# A nanobody against a mycobacterial DUF222 protein

A histidine in a loop of the target, a DUF222 domain-containing protein from Mycobacterium intracellulare, meets five side chains of the starting nanobody. Nearby, the target's helices present two arginines and a nonpolar patch. All structures and binding effects described here are predicted by computation, not measured.

Target sequence: MYRWRAAPGRHPRGTWHVLALHQKESNNNMSDGLGWVNVPAHWWDLMAPPPAFNVIVVAAELASEGNSDMAASIVVDARQDPRWLGIAGVRTLAGLLAGHGAHERFNQLRADLIDRAAHQHGDDIDDRVTASLEAVSMAECYERQQMGRLAELTSGSPFGPRETATVAAQLVGGIVAIAAGDDTRPIFSALRDRFGITR

Starting nanobody: EVQLLESGGGLVQPGGSLRLSCAASGRTVKYDDMAWFRQAPGKERELVSEILFFGSIIYADSVKGRFTISRDNSKNTLYLQMNSLKPEDTAVYYCNAVPYRNGKSYDYWGQGTLVTVSS

Predicted complex (target, then binder):
């Protein structure tokens, strides 16, 4: 596995740079057996282990408080199976946006991500934006129960499930922060209750 | 189980305003996803606006800028403020609640309130 090192003349930007570099060298087909291609199809019908889901919710809550780098560190350093982390991340994002207007919300989220990428550093799309757009598409497929398309997205991903989990948690946190305003803690308490997850 | 009761419909002239209310009873709907739908004669029921449990709001394109969804958790009530009403807004308006638990969701519907926009 290639570790992130600061290149001459560059500042590493928190754990996102570390995550993107790891993802490029730890593609979906790594021999460790923990990539998206190693997720049994029937796992999408099973409840995610509570510890994996708790990682996602803790990371999302940190992201909602403006601590996106710490949110990424929580997921990157988590001891749980990355495949379950990825599933939990996708499901949490899907469940957050589920509803009668889900299609429009997924479309708006994609448009917002693309617009932000175009306005931050010209028209550059980096690995974070690509991973985020992919996580949104996975969550939409899950919400619509388009499991064949979900399998195609996961098996074709240049990222692993841990990287997907990271951006999904950051997206959940960001979405809640924008919609909920000043204090997101009650929202994350309600999120746990809504999904039937105890601490 | 939740019961939803809409009120505030009526006859109004084009350009007028109405405020619809949906009073929920039986349990709190504070963290439900809630929505307003409408059904005009001869048409399918369509989404007007939705508010998710954490505050995310969607409007149908046809009502953006004219309608405002809100909720008052202290009164367990959902509202739809309808301004600049047009004849095409004539419909029966329905309140919807979705108490999403453990990955399951069930739709609860009110009986509807009629809004007529006519000269």
């Amino acid at each position: 596995m290639y570790r992130w090192r600061a290149a001459p003349g560059r500042h590493p930007r928190g754990t996102w740079h570390v995550l993107a570099l790891h993802q490029k060298e730890s593609n979906n087909n790594m021999s460790d057996g923990l990539g998206w291609v190693n997720v049994p199809a029937h796992w999408w019908d099973l409840m995610a282990p509570p510890p994996a889901f708790n990682v996602i919710v803790v990371a999302a809550e940190l992201a909602s408080e403006g601590n996106s780098d710490m949110a990424a560190s929580i997921v990157v350093d988590a001891r749980q199976d990355p495949r379950w982390l990825g599933i939990a991340g996708v499901r949490t994002l899907a469940g957050l946006l589920a509803g009668h207007g889900a299609h429009e919300r997924f479309n708006q989220l994609r448009a917002d991500l693309i617009d932000r990428a175009a306005h931050q550093h010209g028209d550059d799309i980096d690995d974070r934006v690509t991973a985020s757009l992919e996580a949104v598409s996975m969550a939409e497929c899950y919400e619509r129960q388009q499991m064949g398309r979900l399998a195609e997205l996961t098996s074709g991903s240049p990222f692993g499930p841990r990287e997907t989990a990271t951006v999904a948690a950051q997206l959940v946190g960001g979405i809640v922060a924008i919609a909920a305003g000043d204090d997101t803690r009650p929202i994350f308490s309600a999120l746990r209750d809504r999904f039937g997850i105890t601490r | 189980e939740v019961q939803l009761l809409e009120s505030g419909g009526g006859l109004v002239q084009p350009g007028g305003s109405l405020r619809l209310s949906c009073a929920a009873s039986g349990r709190t709907v504070k963290y439900d996803d809630m929505a307003w739908f409408r059904q005009a004669p001869g048409k399918e029921r369509e989404l007007v606006s939705e508010i998710l449990f954490f505050g995310s709001i969607i409007y149908a394109d046809s009502v953006k800028g004219r309608f405002t969804i809100s909720r008052d958790n202290s009164k367990n009530t959902l509202y739809l403020q309808m301004n600049s009403l047009k004849p095409e807004d004539t419909a029966v308006y329905y309140c919807n609640a979705v108490p999403y638990r453990n990955g399951k969701s069930y739709d609860y519907w009110g009986q509807g309130t009629l809004v007529t926009v006519s000269s």

Residues are numbered sequentially along each chain, not by an antibody scheme. Substitutions are always in the binder, and each variant is built on and compared with the baseline, the best design so far.

## CDR2 and CDR3 around the histidine loop

Lysine in place of Glu50 and phenylalanine in place of Gly55, both in CDR2, are predicted to be very harmful. Glu50 lies against the target's Gly99 and His100, hydrogen-bonds to the backbone of His100 and Gly101, and forms a salt bridge with Arg105. Gly55 grazes target Ala179. The variant has no reliable pose, but charge reversal beside an arginine and added bulk are both plausible causes.

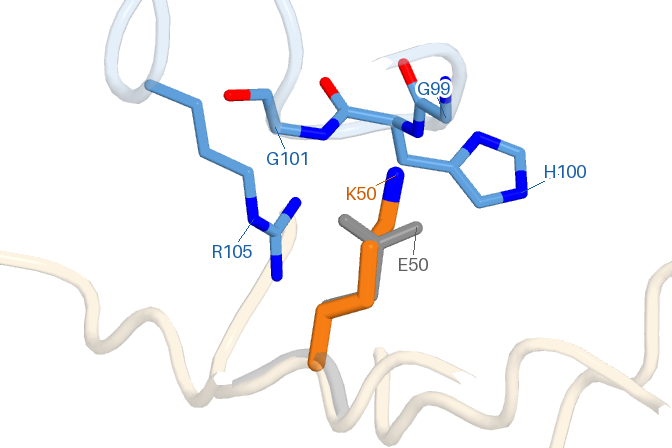
Lysine in place of Glu50, laid onto the baseline pose near target Gly99, His100, Gly101 and Arg105, with the old side chain gray, the new one orange and target residues blue. Throughout, dashed lines are the polar contacts of just the one model drawn; the text follows the consensus of the predictions, so the two can differ.

With tyrosine in place of Gly55 and threonine in place of Tyr100 in CDR3, the modelled interaction gets much weaker. No dependable pose emerges. Threonine probably cannot replace the ring that rests on target Arg194, and tyrosine may crowd the space by Ala179.

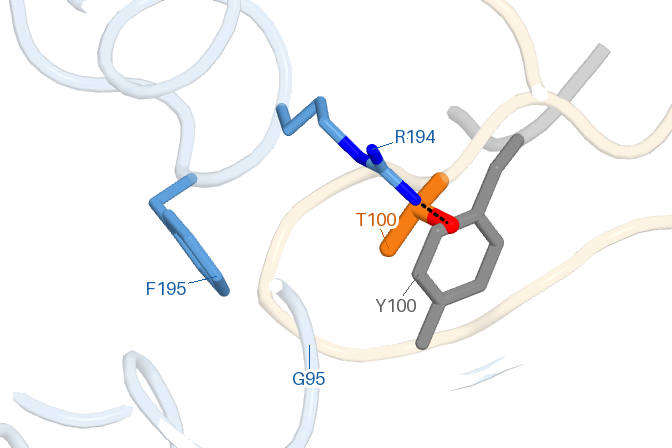
Threonine in place of Tyr100, with target Gly95, Arg194 and Phe195.

Glutamine in place of Phe54 in CDR2, with arginine in place of Asn96 and phenylalanine in place of Asn102 in CDR3, is computed to be highly unfavorable. Phe54 fills a patch formed by target Leu96, Ile175, Val176, Ala179 and Ile187, unlikely surroundings for a polar amide. Asn96 hydrogen-bonds to target His100, and Asn102 to the backbone of Arg194 and Gly196. The new pose is too uncertain to show what survives.

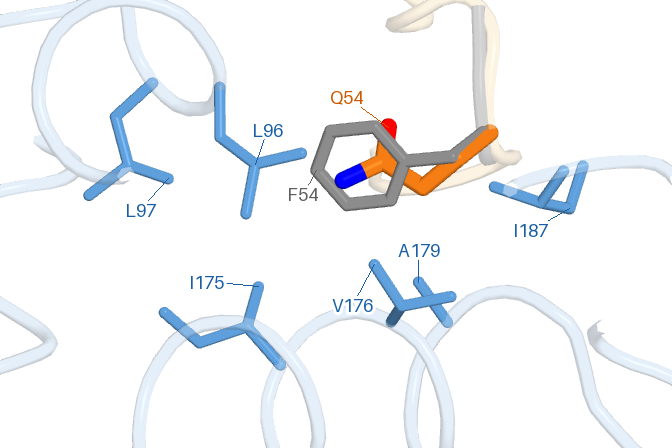
Glutamine in place of Phe54, laid onto the baseline pose among target Leu96, Ile175, Val176, Ala179 and Ile187.

Valine in place of Ile57 in CDR2 and isoleucine in place of Asp107 in CDR3 are predicted to be deleterious. Position 57 loses a marginal contact with target Arg105, and position 107 its hydrogen bond to His100. The binder's Ser56 also gives up a backbone hydrogen bond to target Arg105, and Ile58 leaves target Glu104, so a loosened CDR2 may contribute.

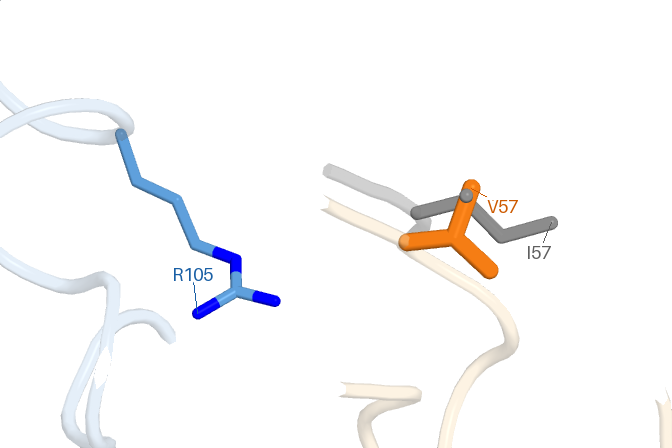
Valine in place of Ile57, with target Arg105.

Alanine in place of Val98 and lysine in place of Arg101, both in CDR3, are predicted to be helpful, and this variant becomes the baseline. Alanine drops valine's faint contact with target His100, while lysine brushes Arg194 much as arginine does. These contacts do not explain the gain.

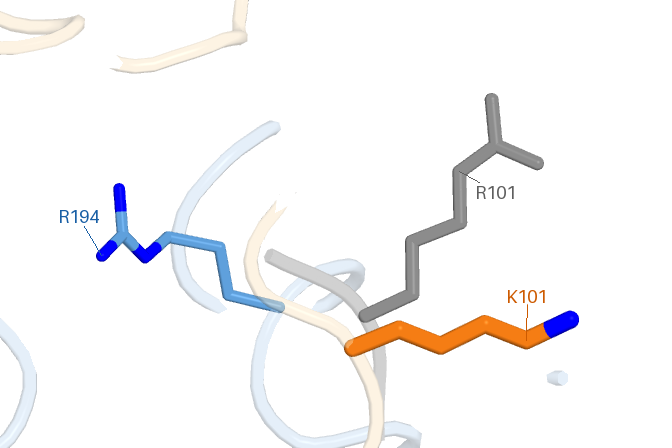
Lysine in place of Arg101, with target Arg194.

## The nonpolar patch and its rim

Proline in place of Glu50 and tryptophan in place of Phe54 make the modelled interaction far weaker. Tryptophan stays in the patch, losing target Val176 but reaching Leu97 and Arg105 and hydrogen-bonding to the backbone of Leu96. Proline keeps only the packing on target His100, without glutamate's hydrogen bonds or salt bridge. The binder's Ser56 also releases target Arg105, and framework Lys64 loses a salt bridge to target Glu104. The broken polar network probably outweighs anything the larger ring adds.

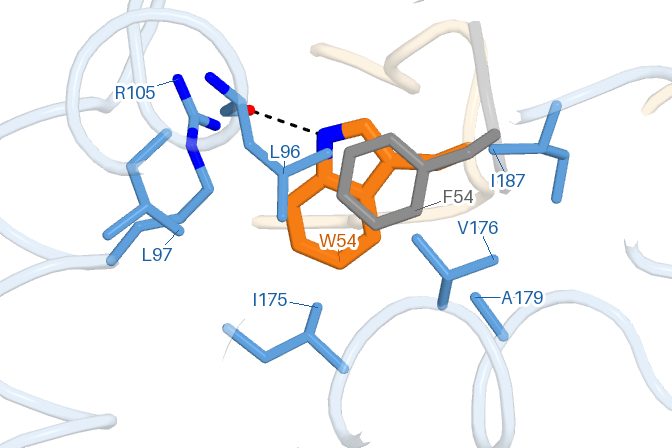
Tryptophan in place of Phe54, with target Leu96, Leu97, Arg105, Ile175, Val176, Ala179 and Ile187.

Phenylalanine in place of Asp33 in CDR1, leucine in place of Tyr59 in CDR2 and histidine in place of Gly103 in CDR3 are computed to be strongly unfavorable. No credible pose results. Tyr59 and Gly103 only skim target Glu104 and Arg194, respectively, whereas Asp33 forms a salt bridge with Arg194. Removing that charge is the likeliest cause, though it is not tested alone.

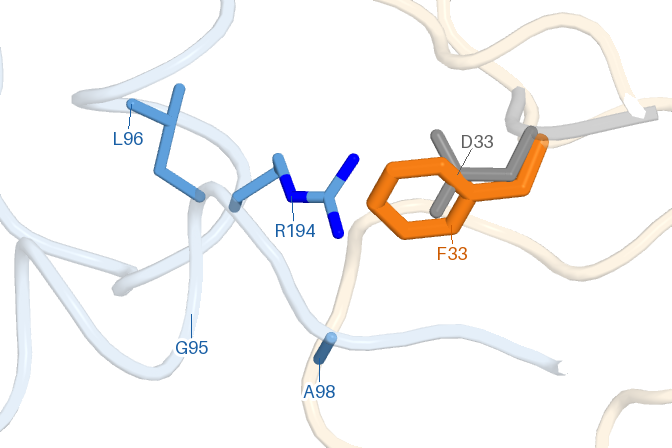
Phenylalanine in place of Asp33, laid onto the baseline pose near target Gly95, Leu96, Ala98 and Arg194.

Glutamate in place of Lys30 and tryptophan in place of Tyr31, both in CDR1, are predicted to be beneficial, and both are carried forward. Tyrosine rests on target Ala190 alone, whereas tryptophan also covers Pro186 and Ile187, although the binder's Phe53 no longer packs on Ile187. Neither residue at position 30 makes a lasting contact. Broader nonpolar burial is a reasonable explanation, but the charge change may contribute.

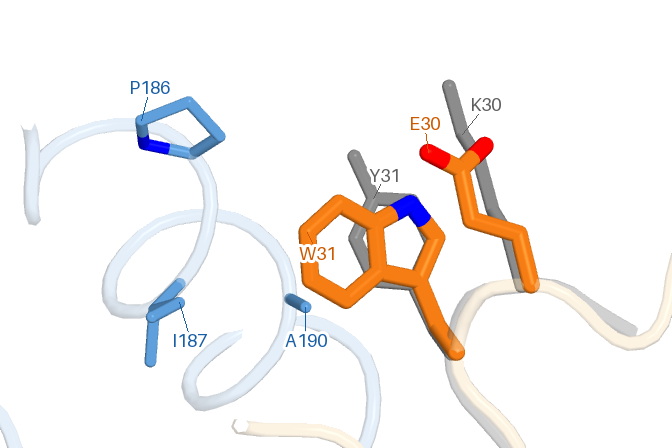
Tryptophan in place of Tyr31 and glutamate in place of Lys30, with target Pro186, Ile187 and Ala190.

## The two arginines

With threonine in place of Glu50, aspartate in place of Ile58 in CDR2 and asparagine in place of Asp107, the modelled interaction gets weaker. Asparagine preserves the hydrogen bond to target His100. Threonine packs on that histidine but loses glutamate's polar contacts, and Ser56 again lets go of target Arg105. Whereas Ile58 lies against target Gly101 and Arg105, aspartate scarcely reaches the arginine. A nearby acid apparently cannot stand in for a well-placed one.

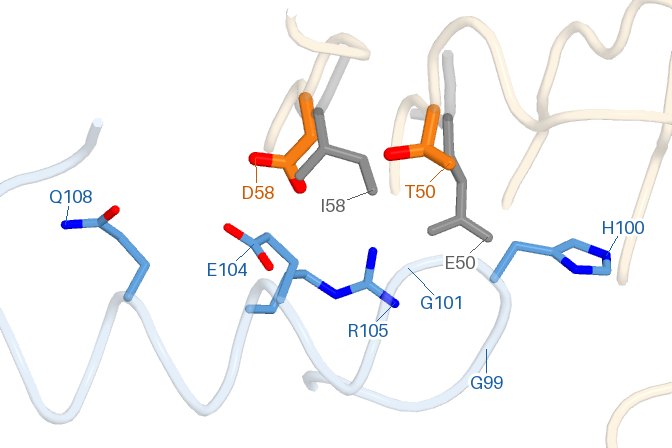
Threonine in place of Glu50 and aspartate in place of Ile58, with target Gly99, His100, Gly101, Glu104 and Arg105.

Three CDR3 substitutions, aspartate in place of Pro99, arginine in place of Lys101 and serine in place of Asp107, are computed to be favorable and pass into the baseline. Position 99 has no persistent contact before or after. The restored arginine grazes target Asp193 and Arg194, whereas lysine in the preceding baseline makes no steady contact. Serine gives up the hydrogen bond to target His100, which thus seems dispensable, while the binder's Asn96 gains packing there. The contacts single out no one cause.

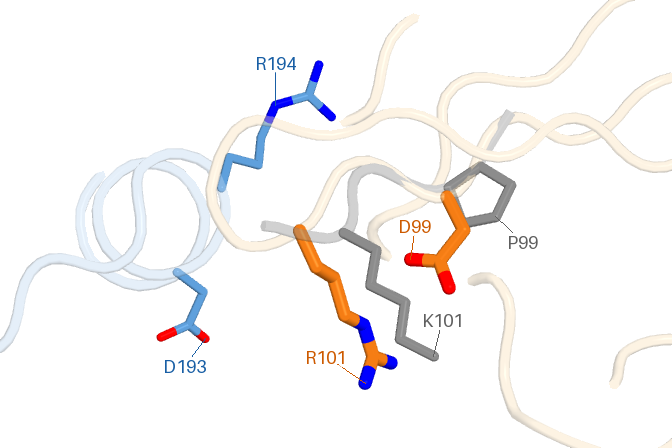
Arginine in place of Lys101 and aspartate in place of Pro99, with target Asp193 and Arg194.

Valine in place of Phe53 in CDR2 and valine in place of Arg101 are predicted to be severely deleterious. The pose becomes unreliable. Arg101 is peripheral, but Phe53 spans target Leu96, Ala190, Leu191 and Arg194, a reach that valine probably cannot match.

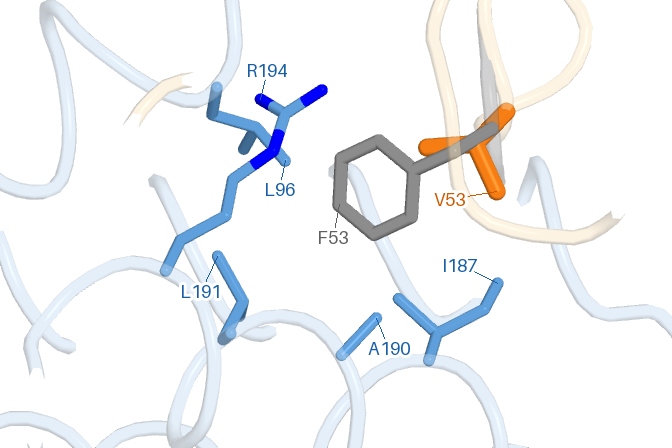
Valine in place of Phe53, with target Leu96, Ile187, Ala190, Leu191 and Arg194.

Threonine in place of Asp33 and phenylalanine in place of Tyr100 weaken the modelled interaction greatly. The binder shifts: threonine loses the salt bridge to target Arg194 and just brushes Ala98 and Gly99, while the ring at position 100 moves from Arg194 onto Gly95. Target Arg194 gains a salt bridge from Asp99 and hydrogen bonds from the backbones of Trp31 and Phe100. These apparently do not compensate, as Phe53, Phe54 and Ser56 each lose a contact.

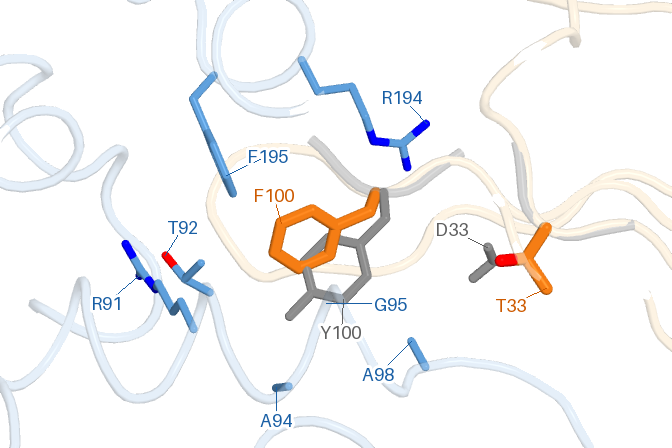
Phenylalanine in place of Tyr100 and threonine in place of Asp33, with the baseline laid onto the new pose near target Gly95, Ala98, Arg194 and Phe195.

## The helical surface under the aromatic rings

Alanine in place of Phe54 and lysine in place of Tyr100 are predicted to be very harmful. Alanine loses target Ile175 and Val176 and hardly reaches Leu96, Ala179 and Ile187. Lysine still packs on target Arg194 but sets one positive charge beside another, and Asn96 loses its packing on target His100. An emptied patch and charge repulsion probably both count.

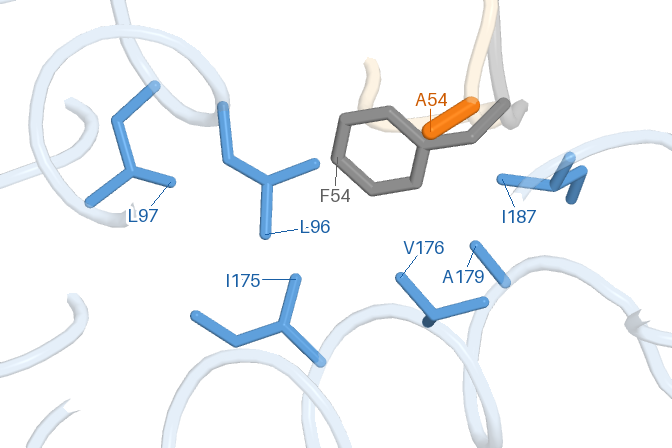
Alanine in place of Phe54, with target Leu96, Ile175, Val176, Ala179 and Ile187.

Valine in place of Trp31 and glutamine in place of Gly55 are computed to be highly unfavorable. Valine abandons target Pro186, Ile187 and Ala190, while glutamine, like glycine, only grazes Ala179. Phe53 regains target Ile187 but loses Leu191, Phe54 loses Val176, and Asn96 no longer packs on His100. The pattern suggests poorer nonpolar coverage, to which either substitution could contribute.

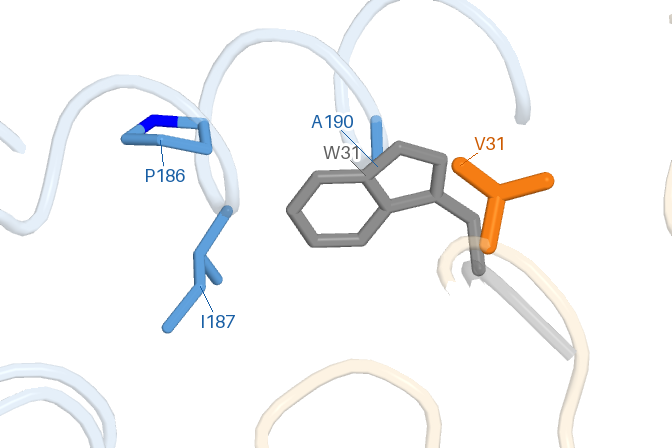
Valine in place of Trp31, with target Pro186, Ile187 and Ala190.

With tyrosine in place of Leu52 in CDR2 and glutamate in place of Phe54, the modelled interaction gets far weaker. No trustworthy pose is found. Burying a carboxylate in the nonpolar patch is likely to be costly, and tyrosine may not fit where leucine lies against target Arg105.

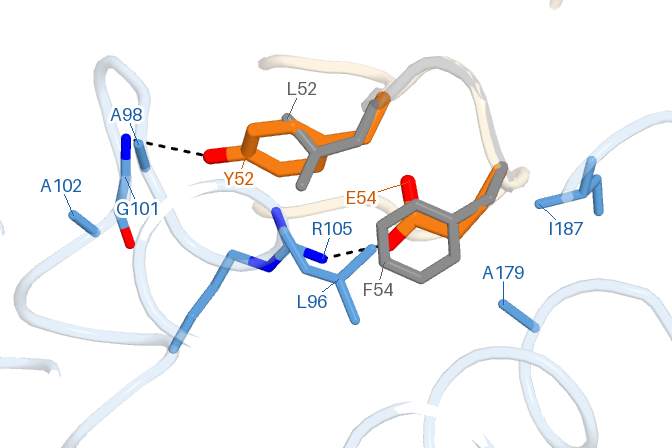
Glutamate in place of Phe54 and tyrosine in place of Leu52, with target Leu96, Arg105, Ala179 and Ile187.

## The interface as a whole

The best design is the baseline carrying Glu30, Trp31, Ala98, Asp99 and Ser107, with Arg101 restored. Its interface is modelled with confidence, and its predicted interaction is much stronger than that of the starting nanobody.

Final nanobody: EVQLLESGGGLVQPGGSLRLSCAASGRTVEWDDMAWFRQAPGKERELVSEILFFGSIIYADSVKGRFTISRDNSKNTLYLQMNSLKPEDTAVYYCNAADYRNGKSYSYWGQGTLVTVSS

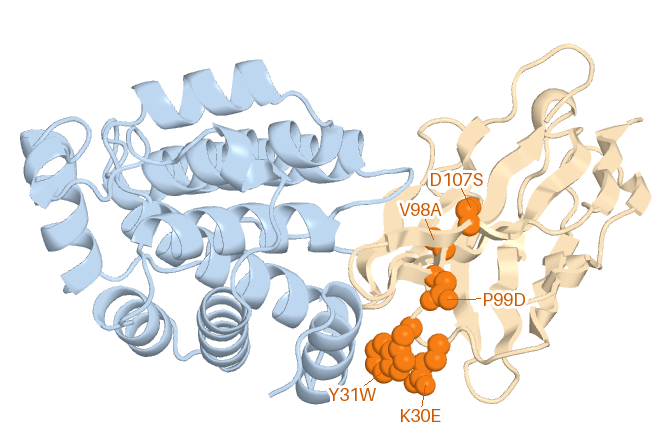
The final complex, with the target pale blue, the binder pale orange and side chains that differ from the start as orange spheres.

Because substitutions come in groups, the preferences at single positions are inferences. The predictions favor three aromatic binder residues over the target's nonpolar surface: Phe54 in the patch around Leu96 and Ile175, Phe53 across Ala190 and Leu191, and Trp31 over Pro186 and Ile187. They also favor an acid for each target arginine. Asp33 pairs with Arg194, supported by the ring of Tyr100 and backbone hydrogen bonds from Asn102 and Gly103. Glu50 pairs with Arg105, supported by hydrogen bonds from Ser56 and packing from Leu52 and Ile58. The target's His100 sits among Glu50, Asn96 and the framework's Phe37 and Leu47.

Binder positions 30, 98, 99, 101 and 107 appear to leave room for change. The predictions argue against removing either anchoring acid, shrinking the aromatic side chains or making them polar, placing lysine at position 100, and enlarging Gly55.